User: The target is ribonuclease VapC from Methanomicrobiales: MPTLDTSLLVDLIRHDPEAMRTLEAMEQEGLPLATTSINILELYRGAFLSASAQENIREVEAIIQALIELPVTDETYRIFGALAAELRGNGRPIGDFDEVIAAITLAGDGEIVTRDRHFTRVPGLRVRTY

The starting nanobody, numbered sequentially along its chain: QVQLQESGGGLVQAGGSLRLSCAASGRTDSIIDVGWFRQAPGTEREFVAAIDWEDGSTYYADSVKGRFTISIDKAKNTVYLQMNSLKPEDTAVYYCAALAYGDDGVSTYYWGQGTQVTVSS

Expert: All structures and binding changes described here are computed predictions, not measurements.

User: The binder's Tyr101, in CDR3, only grazes the target's Thr120 and Val127. Does Y101M make the association less stable?

Expert: No, it is predicted to become more stable. Met101 rests against Thr120, perhaps because a nonaromatic side chain fits more easily. The binder's Ser107 shifts its hydrogen bonding from the target's Val122 and Gly124 to the Thr120 backbone, and its Gly105 gains a backbone hydrogen bond with Val127, although its Asp55 loses a salt bridge to Arg117. This candidate becomes the running best.

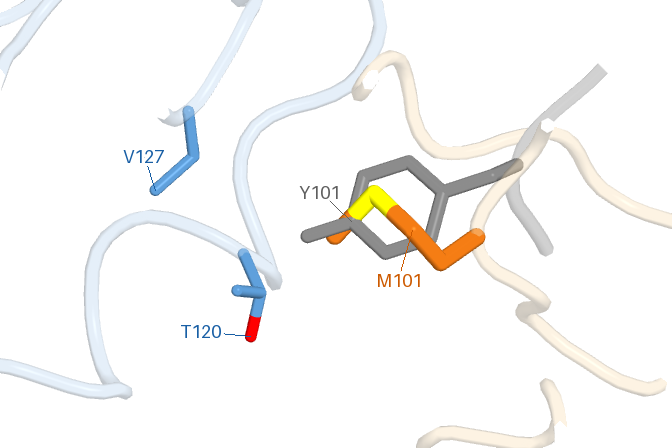
Y101M beside Thr120 and Val127, with the old side chain gray, the new one orange and target residues blue. Here and below, any dashes link polar atoms that lie close in one sampled model; the description keeps to bonds found in a majority of the models.

User: The binder's Asp33, in CDR1, forms a salt bridge with the target's Arg92, and Tyr109, in CDR3, hydrogen-bonds to Asn90 and Arg92. Is D33P with Y109F likely to hurt the interaction?

Expert: Yes, it is predicted to hurt badly, and no reliable bound arrangement emerges. Proline may distort the backbone, and phenylalanine lacks tyrosine's hydrogen-bonding hydroxyl, but their effects cannot be separated. Neither edit is kept.

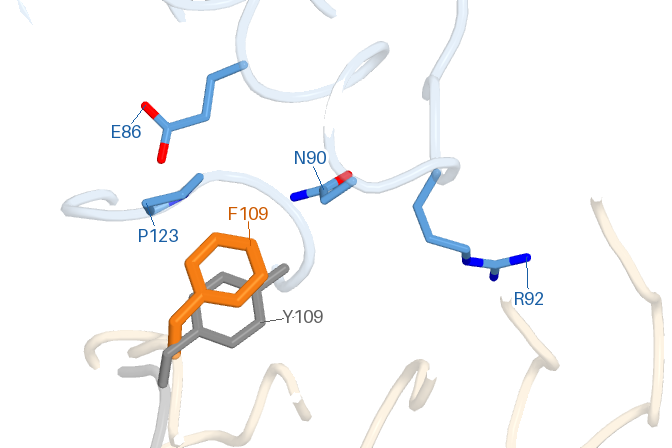
Y109F with the target's Glu86, Asn90, Arg92 and Pro123.

User: Does D33M alone, replacing that same partner of Arg92, reduce affinity?

Expert: No, predicted affinity increases. Met33 gives up the salt bridge but lies against both Arg92 and Arg121 of the target. Arginine has a hydrocarbon stem, which a flexible nonpolar side chain probably covers well. The binder's Asp55 also regains its bridge to Arg117, and its Tyr59 meets Gly91 and Pro93. D33M joins the running best.

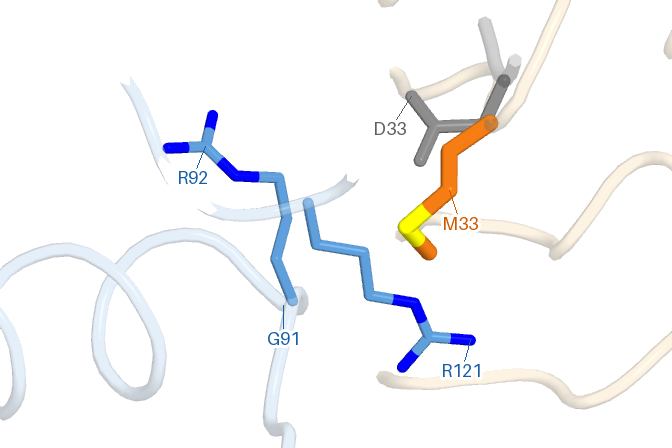
D33M with the target's Gly91, Arg92 and Arg121.

User: The binder's Ile32, in CDR1, touches the target's Thr120. Does I32Y retain, exceed or fall short of the running best's binding?

Expert: It falls far short in the prediction. Tyr32 still touches Thr120, but the binder's Met101 no longer does, and the Gly105 bond to the target's Val127 disappears. The larger ring may displace CDR3, whose new contacts around the target's Gly124 apparently do not compensate. Ile32 stays.

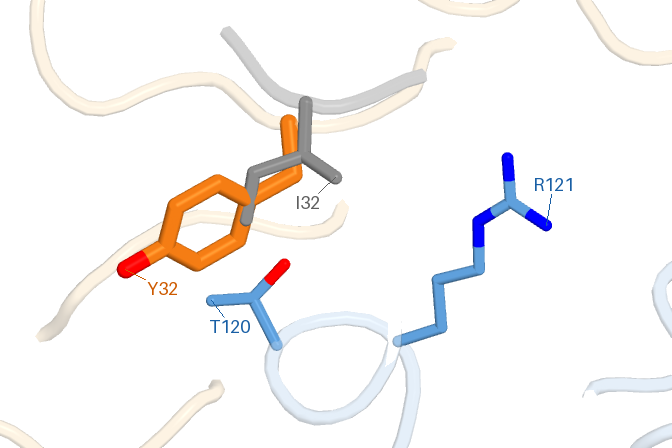
I32Y with the target's Thr120 and Arg121.

User: In CDR3, Met101 touches the target's Thr120, and Tyr109 now lies against Arg92 and hydrogen-bonds to it. Which way does affinity move with M101L and Y109E together?

Expert: Upward, according to the prediction. Leu101 keeps the Thr120 contact, while Glu109 stays against Arg92 and forms a salt bridge with it. The binder's Ala50 also gains contact with Gly91, and its Leu99 with Arg92. Pairing the arginine's charge plausibly helps, though neither edit can be credited alone. Both enter the running best.

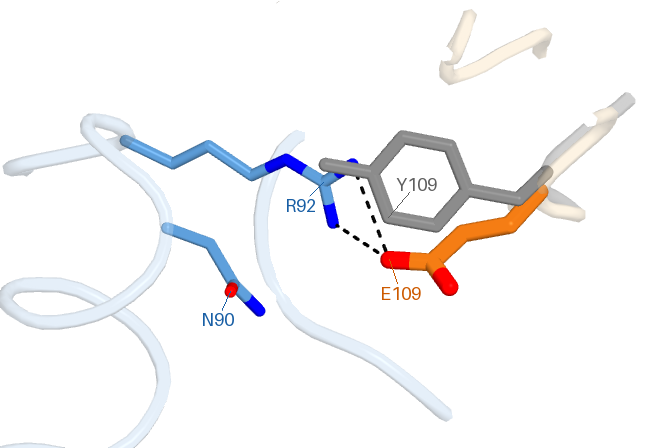
Y109E with the target's Asn90 and Arg92.

User: Also in CDR3, Leu99 sits against the target's Arg92 and Arg121, and Ser107 hydrogen-bonds to the Thr120 backbone. Is L99I with S107I an upgrade or a downgrade?

Expert: A large predicted downgrade, with no dependable model of the complex. Isoleucine cannot supply serine's hydrogen bond, and both edits add branching near the backbone. Either could contribute, and both are dropped.

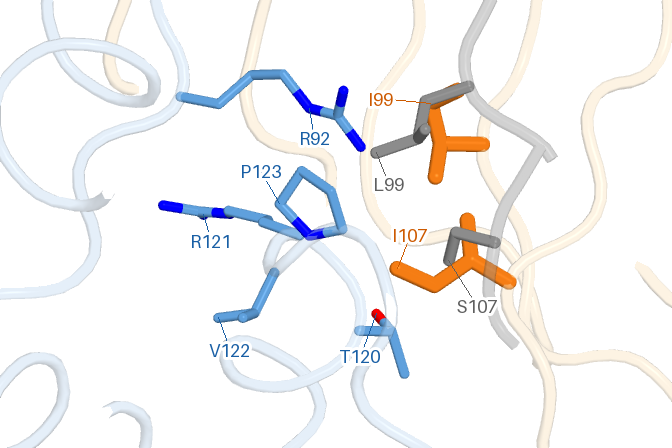
L99I and S107I with the target's Arg92, Thr120, Arg121, Val122 and Pro123.

User: Does S107N, a polar replacement for the serine bonded to Thr120, make the association less stable?

Expert: Yes, much less stable in the prediction, and the binder's placement becomes uncertain. Asparagine can form hydrogen bonds, but this spot against the target's backbone probably needs serine's small size and short reach. Ser107 stays.

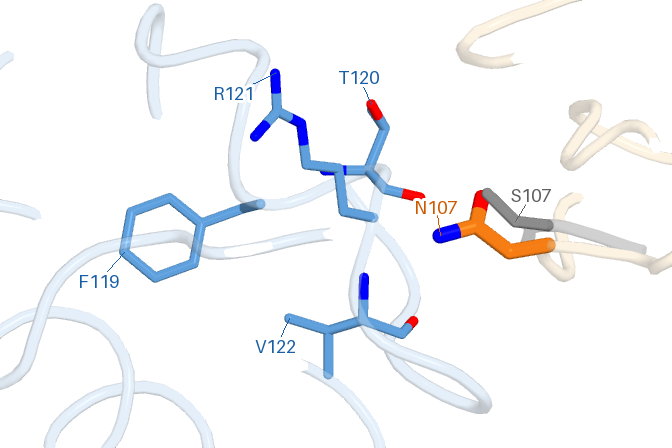
S107N laid onto the earlier design's pose, with the target's Phe119, Thr120, Arg121 and Val122.

User: Gly105, in CDR3, makes a backbone hydrogen bond with the target's Val127, in a strand. Is G105R likely to hurt?

Expert: Yes, a large loss is predicted. Arg105 keeps that bond, touches Arg126 and Val127 and forms a salt bridge with Glu111, but approaches the positive Arg128. The binder's Asp52, Glu54 and Asp55 all lose their contacts with Arg117. Adding a long side chain may shift the whole binder, so Gly105 stays.

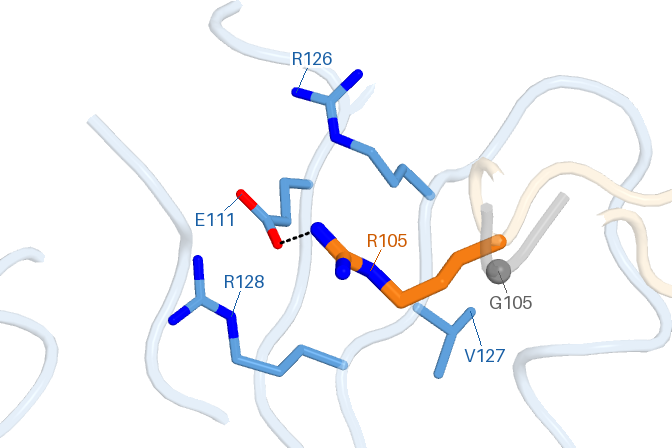
G105R with the target's Glu111, Arg126, Val127 and Arg128.

User: The binder's Met33 touches the target's Arg92 and Arg121, while Asp104, in CDR3, only brushes Arg126. Does M33E with D104Y reduce affinity?

Expert: Yes, predicted affinity drops sharply, and no trustworthy complex emerges. Glutamate may serve the arginine stems less well than methionine, or tyrosine may fit poorly where a small acid sat. The cause is unresolved, and neither edit is kept.

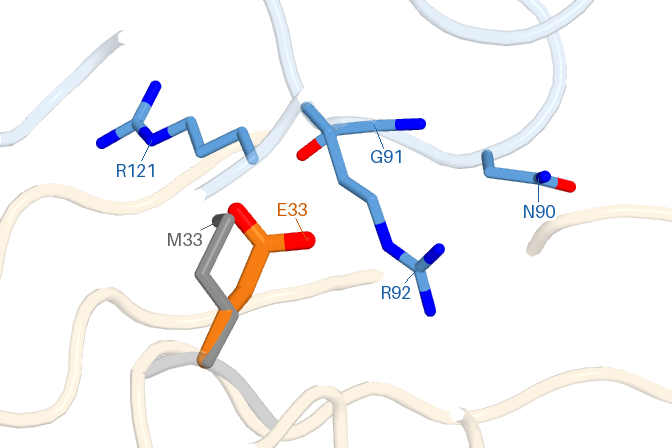
M33E laid onto the earlier design's pose, with the target's Asn90, Gly91, Arg92 and Arg121.

User: Val106, in CDR3, rests on the target's Gly124 and Arg126. How does V106D compare with the running best?

Expert: Its predicted binding falls far short, with no reliable placement on the target. Despite the nearby arginine, this position probably needs nonpolar contact, and a partly buried charge would be costly. Val106 stays.

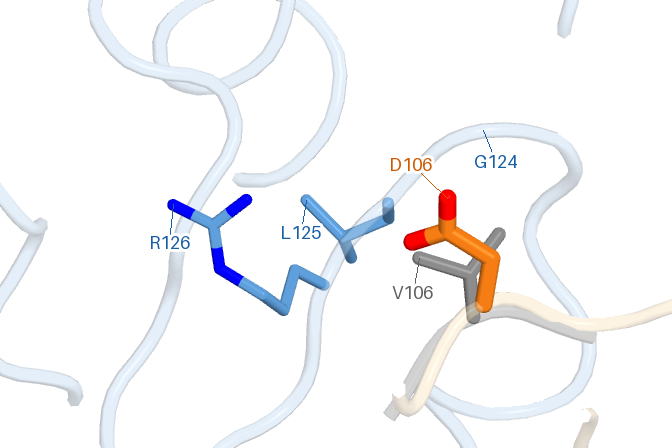
V106D laid onto the earlier design's pose, with the target's Gly124, Leu125 and Arg126.

User: Back to the binder's Leu99, against Arg92 and Arg121. Which way does affinity move with L99I alone?

Expert: Downward in the prediction, though less than when paired with S107I. Ile99 touches both arginines and the binder's Ser107 gains backbone bonds to Gly124 and Leu125, but its Glu109 loses close packing with Arg92. The altered branching may disturb that fit. Leu99 stays.

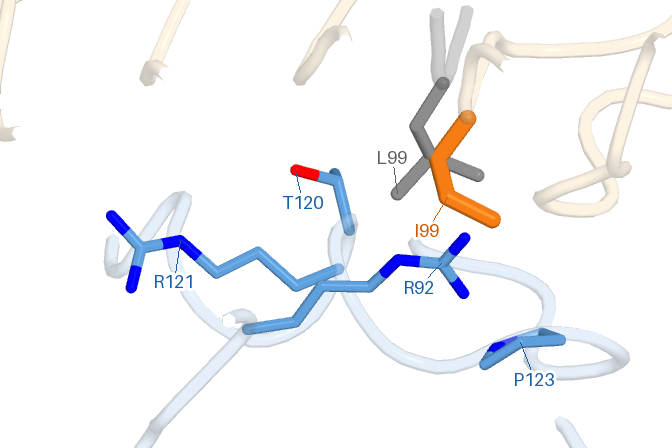
L99I with the target's Arg92, Thr120, Arg121 and Pro123.

User: Is G105E, at the glycine bonded to the target's Val127, an upgrade or a downgrade?

Expert: A large predicted downgrade. The backbone bond survives, but the binder's Leu101 loses contact with Thr120. Since both charges fare poorly, the loop probably depends on glycine's compactness or backbone freedom. The running best is unchanged.

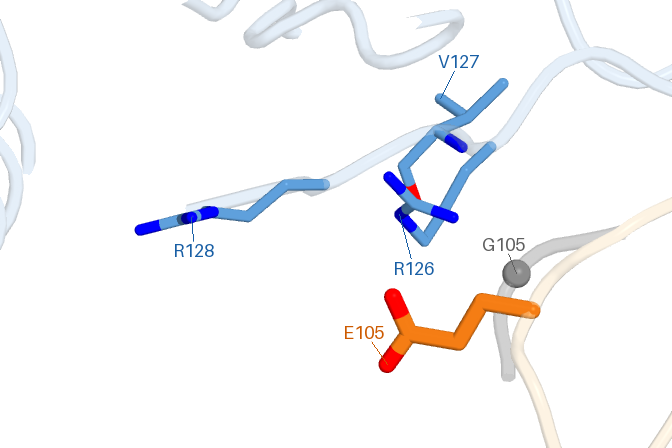
G105E with the target's Arg126, Val127 and Arg128.

User: Asp52, in CDR2, forms salt bridges with the target's Arg117 and Arg121, both in a helix. Does D52S make the association less stable?

Expert: Yes, the predicted association is far less stable, and its geometry becomes uncertain. Neutral serine cannot balance either arginine, which suggests that this charge is an anchor. Asp52 stays.

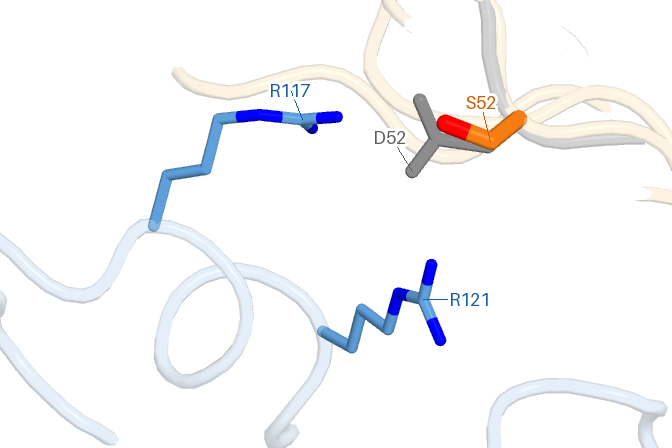
D52S laid onto the earlier design's pose, with the target's Arg117 and Arg121.

User: Also in CDR2, Asp55 forms a salt bridge with the target's Arg117, while Tyr59 lies against Gly91 and Pro93 and hydrogen-bonds to Arg121. Is D55Y with Y59Q likely to hurt?

Expert: Yes, severely in the prediction, which yields no credible bound arrangement. Losing the charge, the ring at 59 or both could be responsible. Neither edit is carried forward.

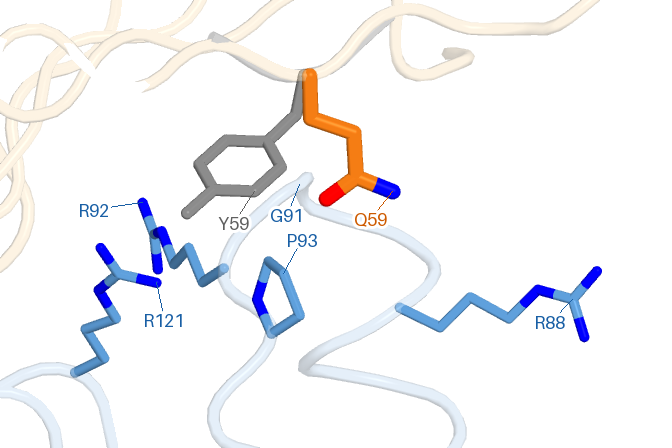
Y59Q laid onto the earlier design's pose, with the target's Arg88, Gly91, Arg92, Pro93 and Arg121.

User: Does Y59L alone, replacing that tyrosine beside Gly91, Pro93 and Arg121, reduce affinity?

Expert: Yes, predicted affinity decreases greatly. Leu59 still touches Gly91 and Pro93 but cannot hydrogen-bond to Arg121. Nonpolar contact alone seems insufficient, so tyrosine's hydroxyl, its flat ring or both probably matter. Tyr59 stays.

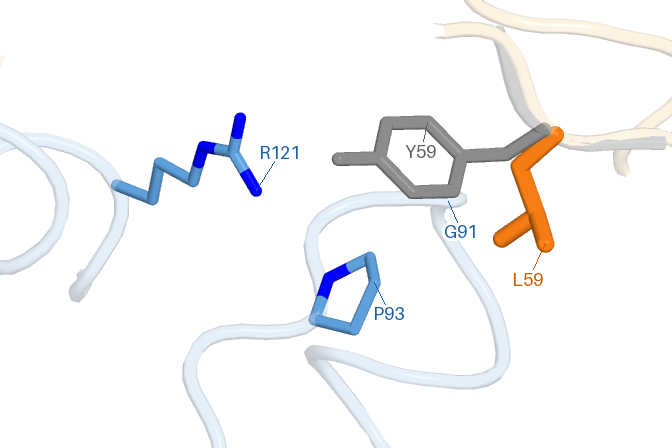
Y59L with the target's Gly91, Pro93 and Arg121.

User: Which design is best overall, and what does this target want?

Expert: The best carries D33M, Y101L and Y109E relative to the start. It is predicted to bind far better, with a confidently modelled interface.

Its sequence is: QVQLQESGGGLVQAGGSLRLSCAASGRTDSIIMVGWFRQAPGTEREFVAAIDWEDGSTYYADSVKGRFTISIDKAKNTVYLQMNSLKPEDTAVYYCAALALGDDGVSTEYWGQGTQVTVSS

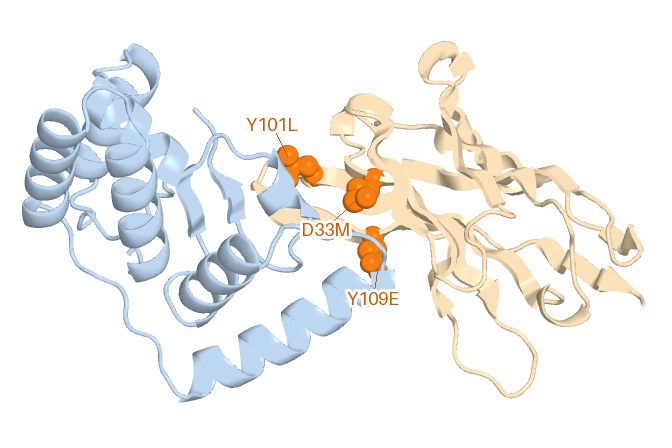
The whole final complex, with the target pale blue, the binder pale orange and side chains that differ from the start as orange spheres.

The predictions favor meeting the target's arginines with both charge and nonpolar contact. The binder's Asp52 pairs with Arg117 and Arg121, Asp55 with Arg117 and Glu109 with Arg92, while Met33 and Leu99 lie along Arg92 and Arg121. Tyr59 supplies a ring against Gly91 and Pro93 and a hydrogen bond to Arg121. Framework residues Phe37 and Phe47, left unedited, cover the region around Asn90.

Elsewhere they favor modest size: aliphatic Ile32 and Leu101 at the target's Thr120, nonpolar Val106 at Gly124 and Arg126, and small Ser107 and Gly105 bonding to the target's backbone.

They disfavor bulk at binder positions 32, 105 and 107, a negative charge at 106, isoleucine at 99, and losing the acid at 52 or the tyrosine at 59. A nearby arginine does not by itself call for an acid: at 33, methionine is predicted to bind better than aspartate despite giving up a salt bridge.